User: The target is a bacterial HTH merR-type domain-containing protein.

Target sequence: MANSKTIIHHSLFAEKEVEMDKKERQRRGLLKIGEVAKLCGVPKSTIRYYTDMGILKYVARTPGGVRLYPARETLMKMEMIKSLNKRRFTLKEIIEKLKK

Starting nanobody, numbered sequentially along the chain: QVQLQESGGGLVQAGGSLRLSCAASGSISSINSTGWYRQAPGKQRELLASILSSGLTLYADSVKDRFTISRDNAKNTVYLQINSLKPEDTAVYYCNSASLTGSGGVIEYWGQGTQVTVSS

Backbone model:
């Protein structure tokens, strides 16, 4: 298999309402909103805020209704947000760079 | 463009250890995350571990006690130390890099894979 390039689509609106069991979410590398928040060192409300702004996207829910985020992409974006904040970018500018 | 080359796979007895390597070349300054996946015959590919440019690491629950991801920036190489190997760890192990685009997208590159075979 040769090295290959894959562009990951950000918006999976149809999958927002899909309930997902623990085995499948672990296989896909998904994290609960609280796990994302803990890893990023921010409150869950911050993750929810950037979701509402369209920067972060959840793709499924647990049977208990908890939002599931793609771990790698979400953490990459949160790291970029922190970097842009340190560089004094405005929220509008951050949205423009990261919202698709 | 990013090229990834995995190495370090092979045949090992159950209970043994291997260190897998993922050497990156090309536009490596753009890489935001490097991860390891595996795929056993007849199964879907699964994420095992990732390391972000910041050094933050992620592990699948199933392997977090036995696998360790690390990075050597001088060699542009990410490692996966896999300990206490079991026959069910037999799979092709793939390295993956991910980069944010300027439009909020993610671009991924995949290596060729390295076979790990664990005998009982």
């Amino acid at each position: 298999m040769a090295n290959s390039k894959t562009i990951i689509h950000h918006s999976l609106f149809a999958e927002k309402e899909v309930e997902m069991d623990k085995k499948e979410r672990q296989r896909r590398g998904l994290l609960k909103i609280g796990e994302v928040a803990k890893l990023c060192g921010v409150p869950k409300s911050t993750i929810r805020y950037y979701t509402d702004m369209g920067i972060l996207k959840y793709v499924a829910r647990t049977p208990g209704g908890v939002r599931l985020y793609p771990a790698r992409e979400t953490l990459m974006k949160m790291e970029m947000i922190k970097s842009l904040n340190k560089r004094r970018f405005t929220l509008k500018e951050i949205i423009e760079k990261l919202k698709k | 463009q990013v090229q990834l080359q995995e190495s370090g796979g092979g045949l090992v007895q159950a209970g043994g250890s291997l260190r897998l390597s993922c050497a990156a070349s090309g536009s490596i300054s753009s890489i935001n995350s490097t991860g390891w996946y595996r795929q056993a015959p007849g199964k879907q590919r699964e994420l095992l571990a990732s390391i972000l440019s910041s050094g933050l690491t992620l592990y699948a629950d199933s392997v977090k006690d036995r696998f360790t991801i690390s990075r050597d920036n001088a060699k542009n190489t990410v490692y996966l130390q896999i300990n206490s190997l079991k026959p069910e760890d037999t799979a092709v192990y793939y390295c993956n890099s991910a980069s944010l685009t300027g439009s909020g997208g993610v671009i991924e590159y995949w290596g060729q894979g390295t076979q790990v075979t664990v005998s009982s």

Model: Every structure and outcome here is predicted, and none rests on a binding measurement.

User: Would T34V in CDR1 with S103L in CDR3 be considered affinity-maturing?

Model: No, predicted affinity stays about flat, so the starting sequence remains the working design. Binder position 34 only grazes target Arg72 as either threonine or valine. Leu103, like the serine it replaces, merely brushes target Lys99 and Lys100. Elsewhere, binder Glu108 loses its salt bridge to target Arg72.

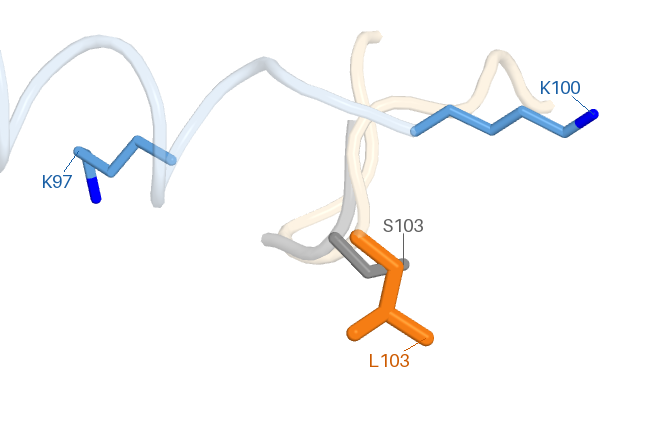
S103L beside target Lys97 and Lys100, with the old side chain gray, the new one orange and target residues blue. In every panel, a dashed line is a polar contact in that particular model; only those that persist from model to model count as bonds in the text.

User: Is binding to the target worse or better with A98W in CDR3?

Model: Far worse, by prediction, and the change is dropped. The binder's small Ala98 rests against target Met76, whereas the tryptophan variant cannot be placed reliably. There is probably too little room for an indole ring.

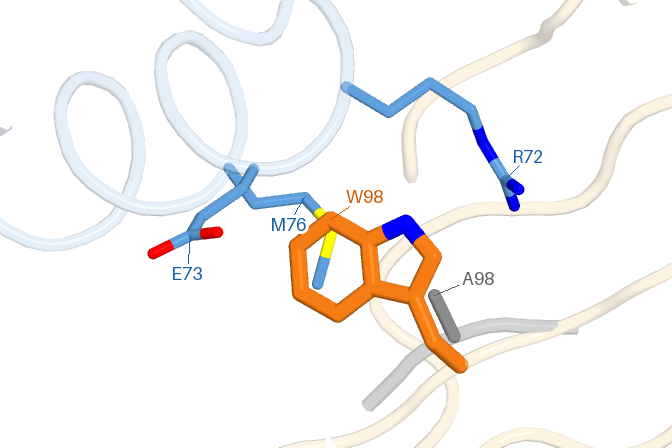
A98W laid onto the earlier pose, near target Arg72, Glu73 and Met76.

User: Suppose A98V and G104S were present in CDR3. Would the nanobody become a poorer binder?

Model: Yes, it is predicted to be much poorer, and neither is kept. In the working design, Ala98 meets target Met76 and Gly104 skims target Lys77 and the C-terminal residues. The variant has no dependable binding mode. Crowding is plausible at either position, but this round cannot separate them.

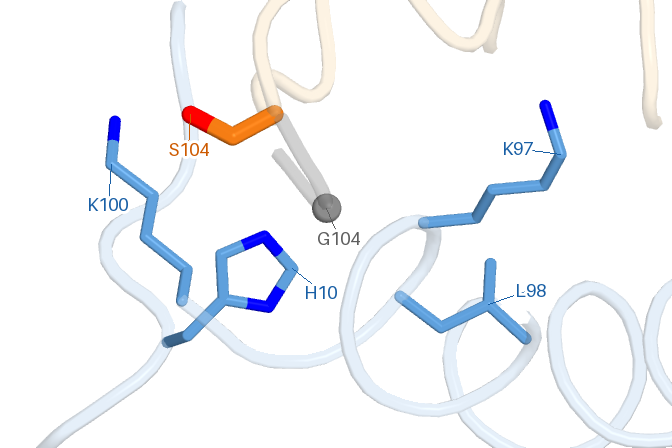
G104S overlaid on the earlier pose, with target His10, Lys97, Leu98 and Lys100.

User: Would L100I in CDR3 count as an affinity-maturing change?

Model: No, computed affinity is about level, so leucine stays. Both side chains lie against target Met76, Lys77 and Met80. Isoleucine also reaches target Leu98, while binder Leu52 loses its contact with Met76. A similarly sized hydrophobic group seems to serve equally well.

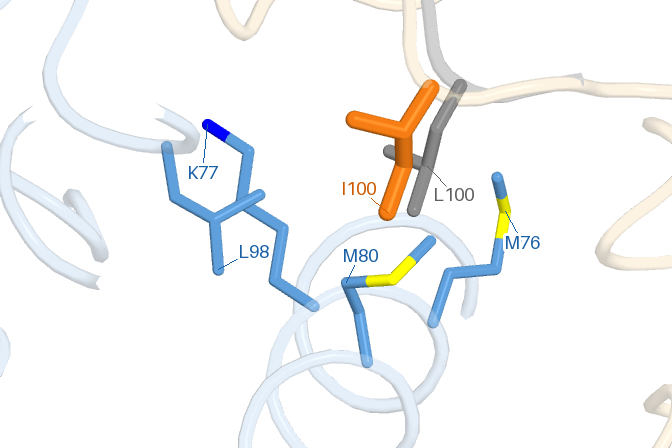
L100I among target Met76, Lys77, Met80 and Leu98.

User: Is binding worse or better with G35Y in CDR1 and S54T in CDR2?

Model: Predicted binding is far worse, and both are discarded. Binder Gly35 sits just beside target Arg72, and binder Ser54 hydrogen-bonds to target Glu79. After the changes, the complex is uncertain. Tyrosine may take space the arginine needs, though its effect is not isolated.

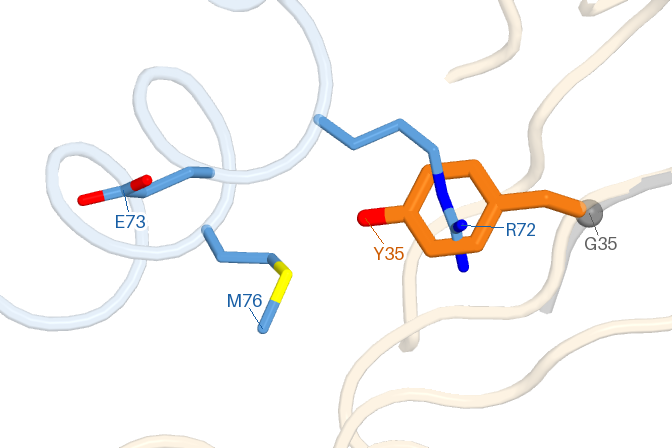
G35Y superimposed on the earlier pose, beside target Arg72, Glu73 and Met76.

User: Suppose CDR3 carried I107V and E108Q. Would it make a poorer binder?

Model: No, a better one is predicted, and this becomes the working design. Previously, binder Ile107 leans on target Lys5, while binder Glu108 pairs backbones with target Thr6, touches Ile8 and forms a salt bridge with Arg72. Neither replacement holds a consistent contact. Binder Leu47 gains a backbone hydrogen bond with target Arg27, and binder Ser50 loses its bond to Arg72. These contacts do not readily explain the gain.

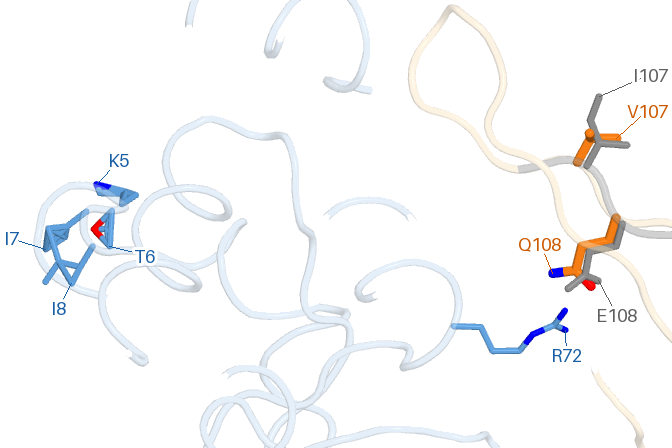
I107V and E108Q with target Lys5, Thr6, Ile7, Ile8 and Arg72.

User: Would V106T in CDR3 mature affinity?

Model: No, modelled affinity hardly moves, and the working design is unchanged. Binder Val106 contacts target Glu73 and Met76. Threonine, similar in shape but more polar, keeps only Glu73, apparently at little cost.

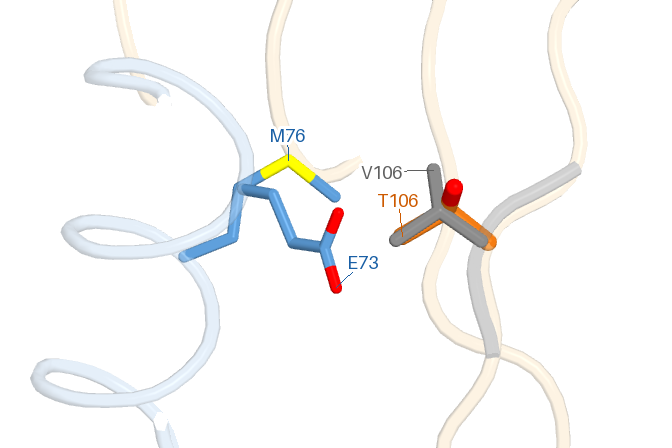
V106T next to target Glu73 and Met76.

User: Is binding worse or better with G105S and Q108D in CDR3?

Model: Worse, as computed, so neither carries forward. Binder position 105 has no lasting contact either way. Unlike the glutamine, Asp108 forms a salt bridge with target Arg72, and binder Ser53 and Ser54 gain hydrogen bonds to target Glu79. However, binder Ser33 and Arg45 lose their bonds to target Arg72 and Arg27, respectively, which may outweigh those gains.

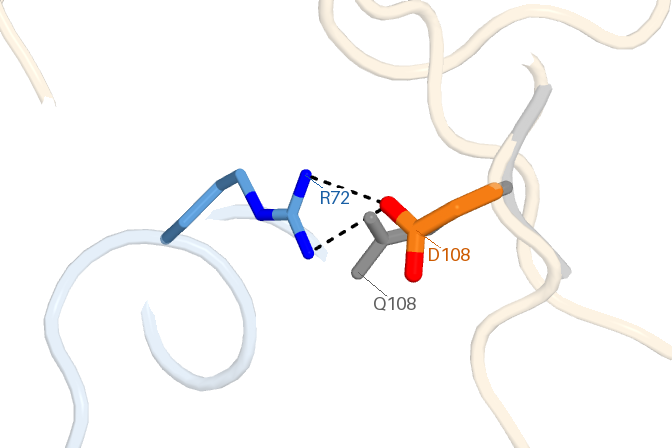
Q108D and target Arg72, with the old binder laid onto the new pose.

User: Suppose L100P were present in CDR3. Would binding be poorer?

Model: Yes, much poorer in the prediction, and leucine is retained. Binder Leu100 covers target Met76, Lys77 and Met80, but with proline no trustworthy arrangement emerges. Proline has less reach and restricts the backbone, and either could disrupt this loop's fit.

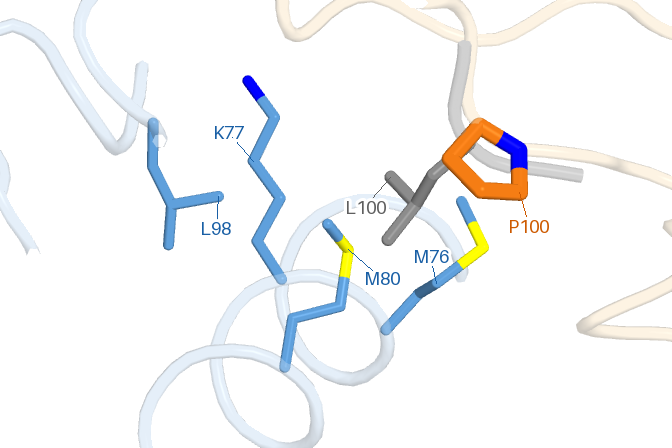
L100P with target Met76, Lys77, Met80 and Leu98.

User: Would G35M in CDR1 be an affinity-maturing change?

Model: No, it sharply erodes predicted affinity and is rejected. The nanobody adopts a different pose, with its Met35 against target Lys38 and Gly41, whereas the glycine borders target Arg72. This suggests the original arrangement cannot accommodate a long side chain here.

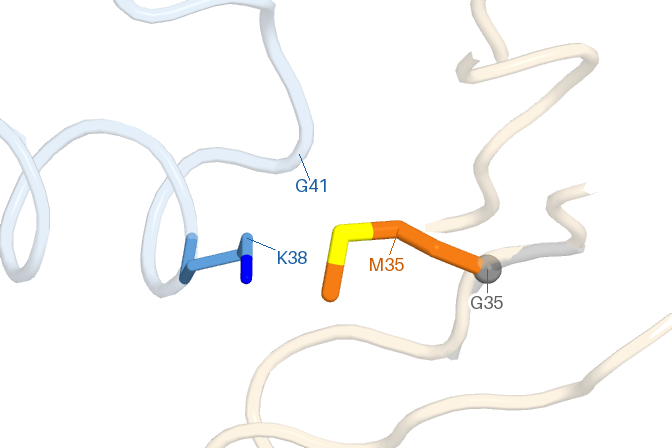
G35M near target Lys38 and Gly41, with the old binder overlaid on the new pose.

User: Is binding worse or better with N32W in CDR1?

Model: It is expected to be far worse, so asparagine stays. Binder Asn32 lies against target Met76, while the tryptophan variant finds no convincing placement. Aromatic rings often suit methionine, but this one may be too bulky for the site.

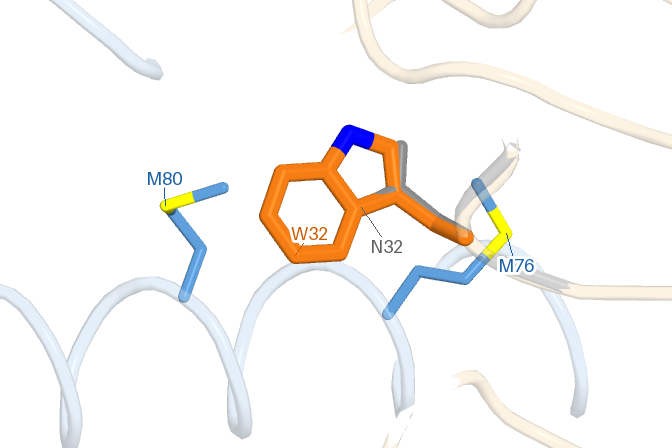
N32W laid onto the earlier pose, by target Met76 and Met80.

User: Suppose CDR3 had L100A. Would the nanobody bind more poorly?

Model: Yes, far more poorly by prediction, and the change is set aside. Alanine keeps leucine's contact with target Met80 but loses Met76 and Lys77. Together with the tolerated isoleucine, this suggests the position needs enough hydrophobic bulk to span the patch.

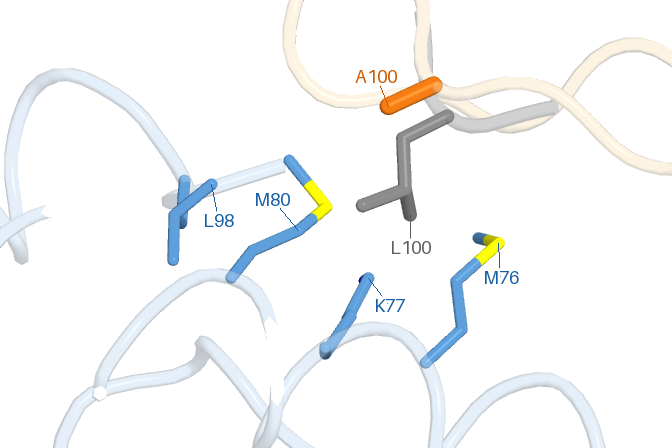
L100A facing target Met76, Lys77, Met80 and Leu98.

User: Would S97K in CDR3 be considered affinity-maturing?

Model: No, it erodes computed affinity and is not kept. Binder Ser97 lightly touches target Arg72. With lysine the pose changes, and the new side chain finds no stable partner. Its length, or its positive charge near the arginine, could be responsible.

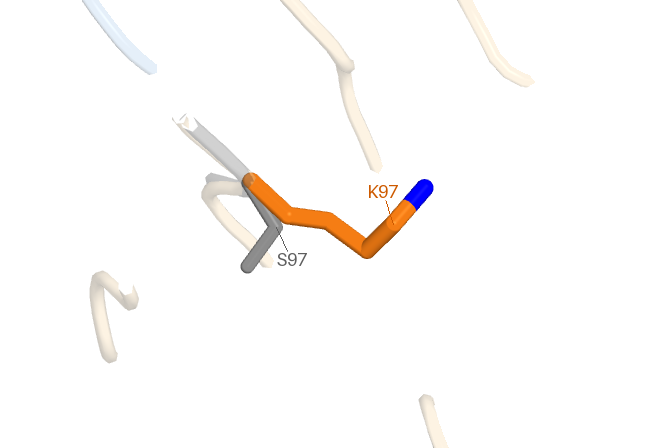
S97K with the old binder laid onto the new pose and no target residue close enough to draw.

User: Is binding worse or better with T101D and V106T together in CDR3?

Model: Better, the prediction says, and both join the working design. Binder Thr101 grazes target Lys97, whereas Asp101 brushes target Ile7 and His9. Binder Thr106 keeps valine's contact with target Glu73, gives up Met76 and gains a backbone hydrogen bond with Ile8. Since V106T alone is neutral, the aspartate probably matters, by itself or with the threonine, perhaps by settling the loop along the target's N-terminal strand.

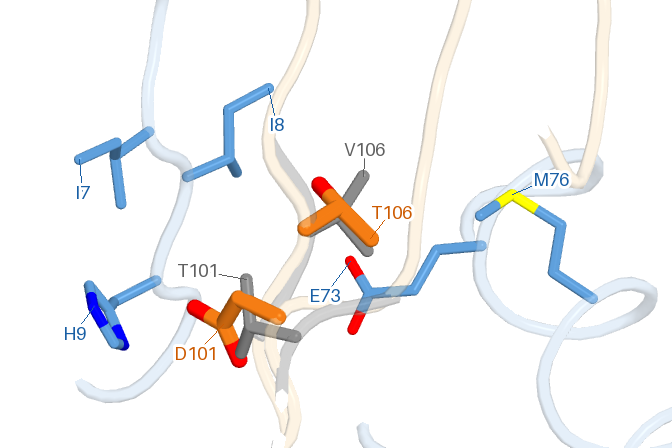
T101D and V106T near target Ile7, Ile8, His9, Glu73 and Met76, with the old binder laid onto the new pose.

User: Suppose G35R in CDR1 and S54N in CDR2 were present. Would this be a poorer binder?

Model: Yes, a much poorer one is predicted, and both are dropped. Binder Gly35 borders target Arg72 and binder Ser54 bonds to target Glu79, but the variant's contacts are too uncertain to describe. A new arginine could crowd and repel the target's own, although S54N may contribute.

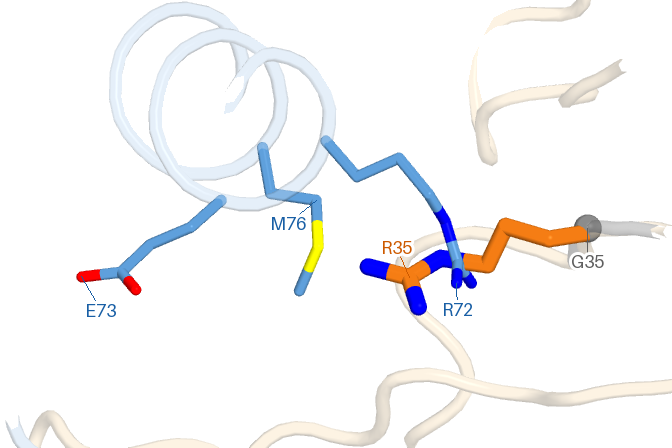
G35R overlaid on the earlier pose, near target Arg72, Glu73 and Met76.

User: Would S97N in CDR3 count as affinity-maturing?

Model: Yes, it matures predicted affinity and enters the working design. Asparagine, like serine, only skims target Arg72, so the benefit looks indirect. Binder Ile31 now nestles against target Met76, Glu79 and Met80, while binder Asn32 and Ala98 ease off Met76 and binder Ser54 loses its bond to Glu79. Shorter than lysine and uncharged, asparagine may adjust the loops toward better hydrophobic packing.

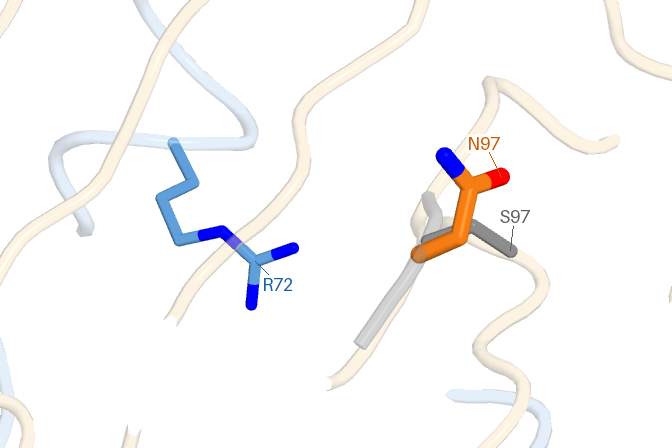
S97N beside target Arg72.

User: Is binding worse or better with N32F in CDR1?

Model: Far worse, as modelled, and the change is discarded. Binder Asn32 now only grazes target Met76, yet phenylalanine leaves the nanobody without a reliable placement. As with tryptophan, a large ring may crowd the interface or distort CDR1.

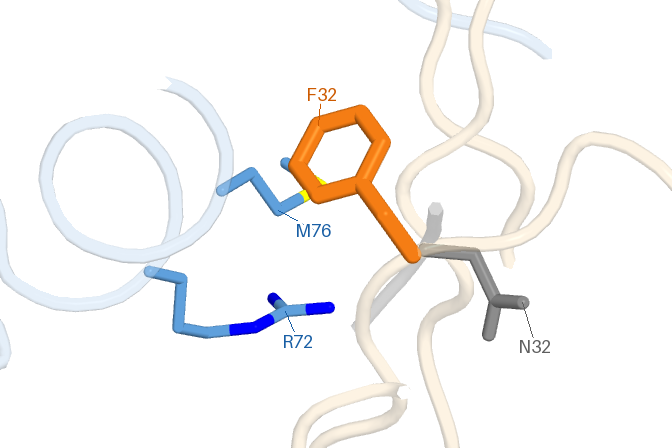
N32F superimposed on the earlier pose, with target Arg72 and Met76.

User: Suppose G35L in CDR1 came with S103N in CDR3. Would binding be poorer?

Model: Yes, predicted binding is much poorer, so neither is adopted. Binder Leu35 presses on target Arg72, which glycine hardly reaches, and binder Asn103 loosens serine's contact with target Lys100. Binder Ala98 and Ser54 gain contacts with target Arg72 and Glu79, respectively. However, binder Ser33 loses its packing against Arg72, binder Tyr37 its hydrogen bond to that arginine, and binder Leu4 its bond to target Asn3. Leucine plausibly disturbs the arginine's seat, though the changes are not separated.

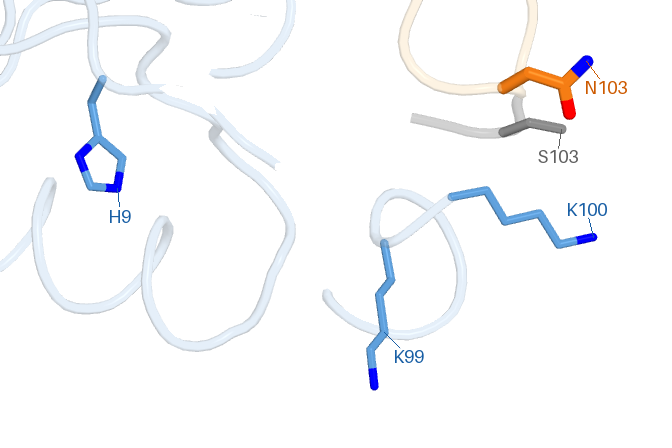
S103N near target His9, Lys99 and Lys100.

User: Would I28T in CDR1 with G102S in CDR3 mature affinity?

Model: No, expected affinity stays about flat, and the working design stands. Binder position 28 makes no regular contact either way, and Ser102, like the glycine, only brushes target Lys97. Binder Leu4, Asp101 and Thr106 lose hydrogen bonds to target Asn3, His9 and Ile8, respectively. The contacts do not explain why this costs so little.

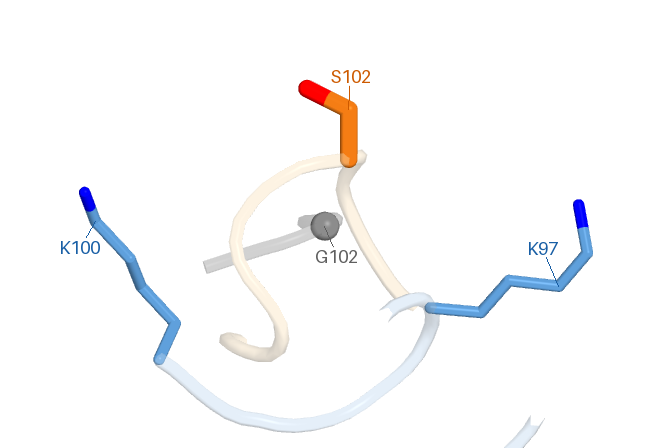
G102S alongside target Lys97 and Lys100.

User: Which design is best overall?

Model: The one carrying S97N, T101D, V106T, I107V and E108Q. It is predicted to bind far better than the starting nanobody, and its interface is modelled with confidence.

Its sequence is: QVQLQESGGGLVQAGGSLRLSCAASGSISSINSTGWYRQAPGKQRELLASILSSGLTLYADSVKDRFTISRDNAKNTVYLQINSLKPEDTAVYYCNNASLDGSGGTVQYWGQGTQVTVSS

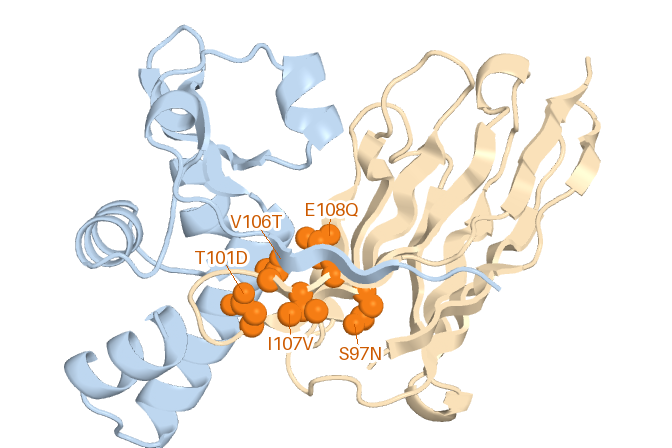
The whole final complex, with the target pale blue, the binder pale orange and side chains that differ from the start as orange spheres.

User: What does this target want from a binder?

Model: The predictions favor a polar seat for target Arg72, with hydrogen bonds from binder Ser33, Tyr37 and Asn96, and glycine at position 35 apparently leaving room. Nearby, they prefer asparagine at binder position 97. A salt bridge from position 108 appears dispensable.

They also favor aliphatic side chains over the target helix bearing Leu75, Met76 and Met80. Binder Ile31, Leu52, Leu56, Leu58 and Leu100 supply that cover, with isoleucine also acceptable at 100.

In the final model, binder Thr106, Gln108 and Trp110 pair backbones with target Ile8, Thr6 and Ser4, so strand geometry probably matters there. Binder framework residues 44 to 47 hold target Arg27, and the binder's acidic Asp61 meets target Lys22 and Gln26.

The predictions argue against large side chains at binder position 35, aromatic rings at 32, added bulk at 98, lysine at 97, and proline or alanine at 100.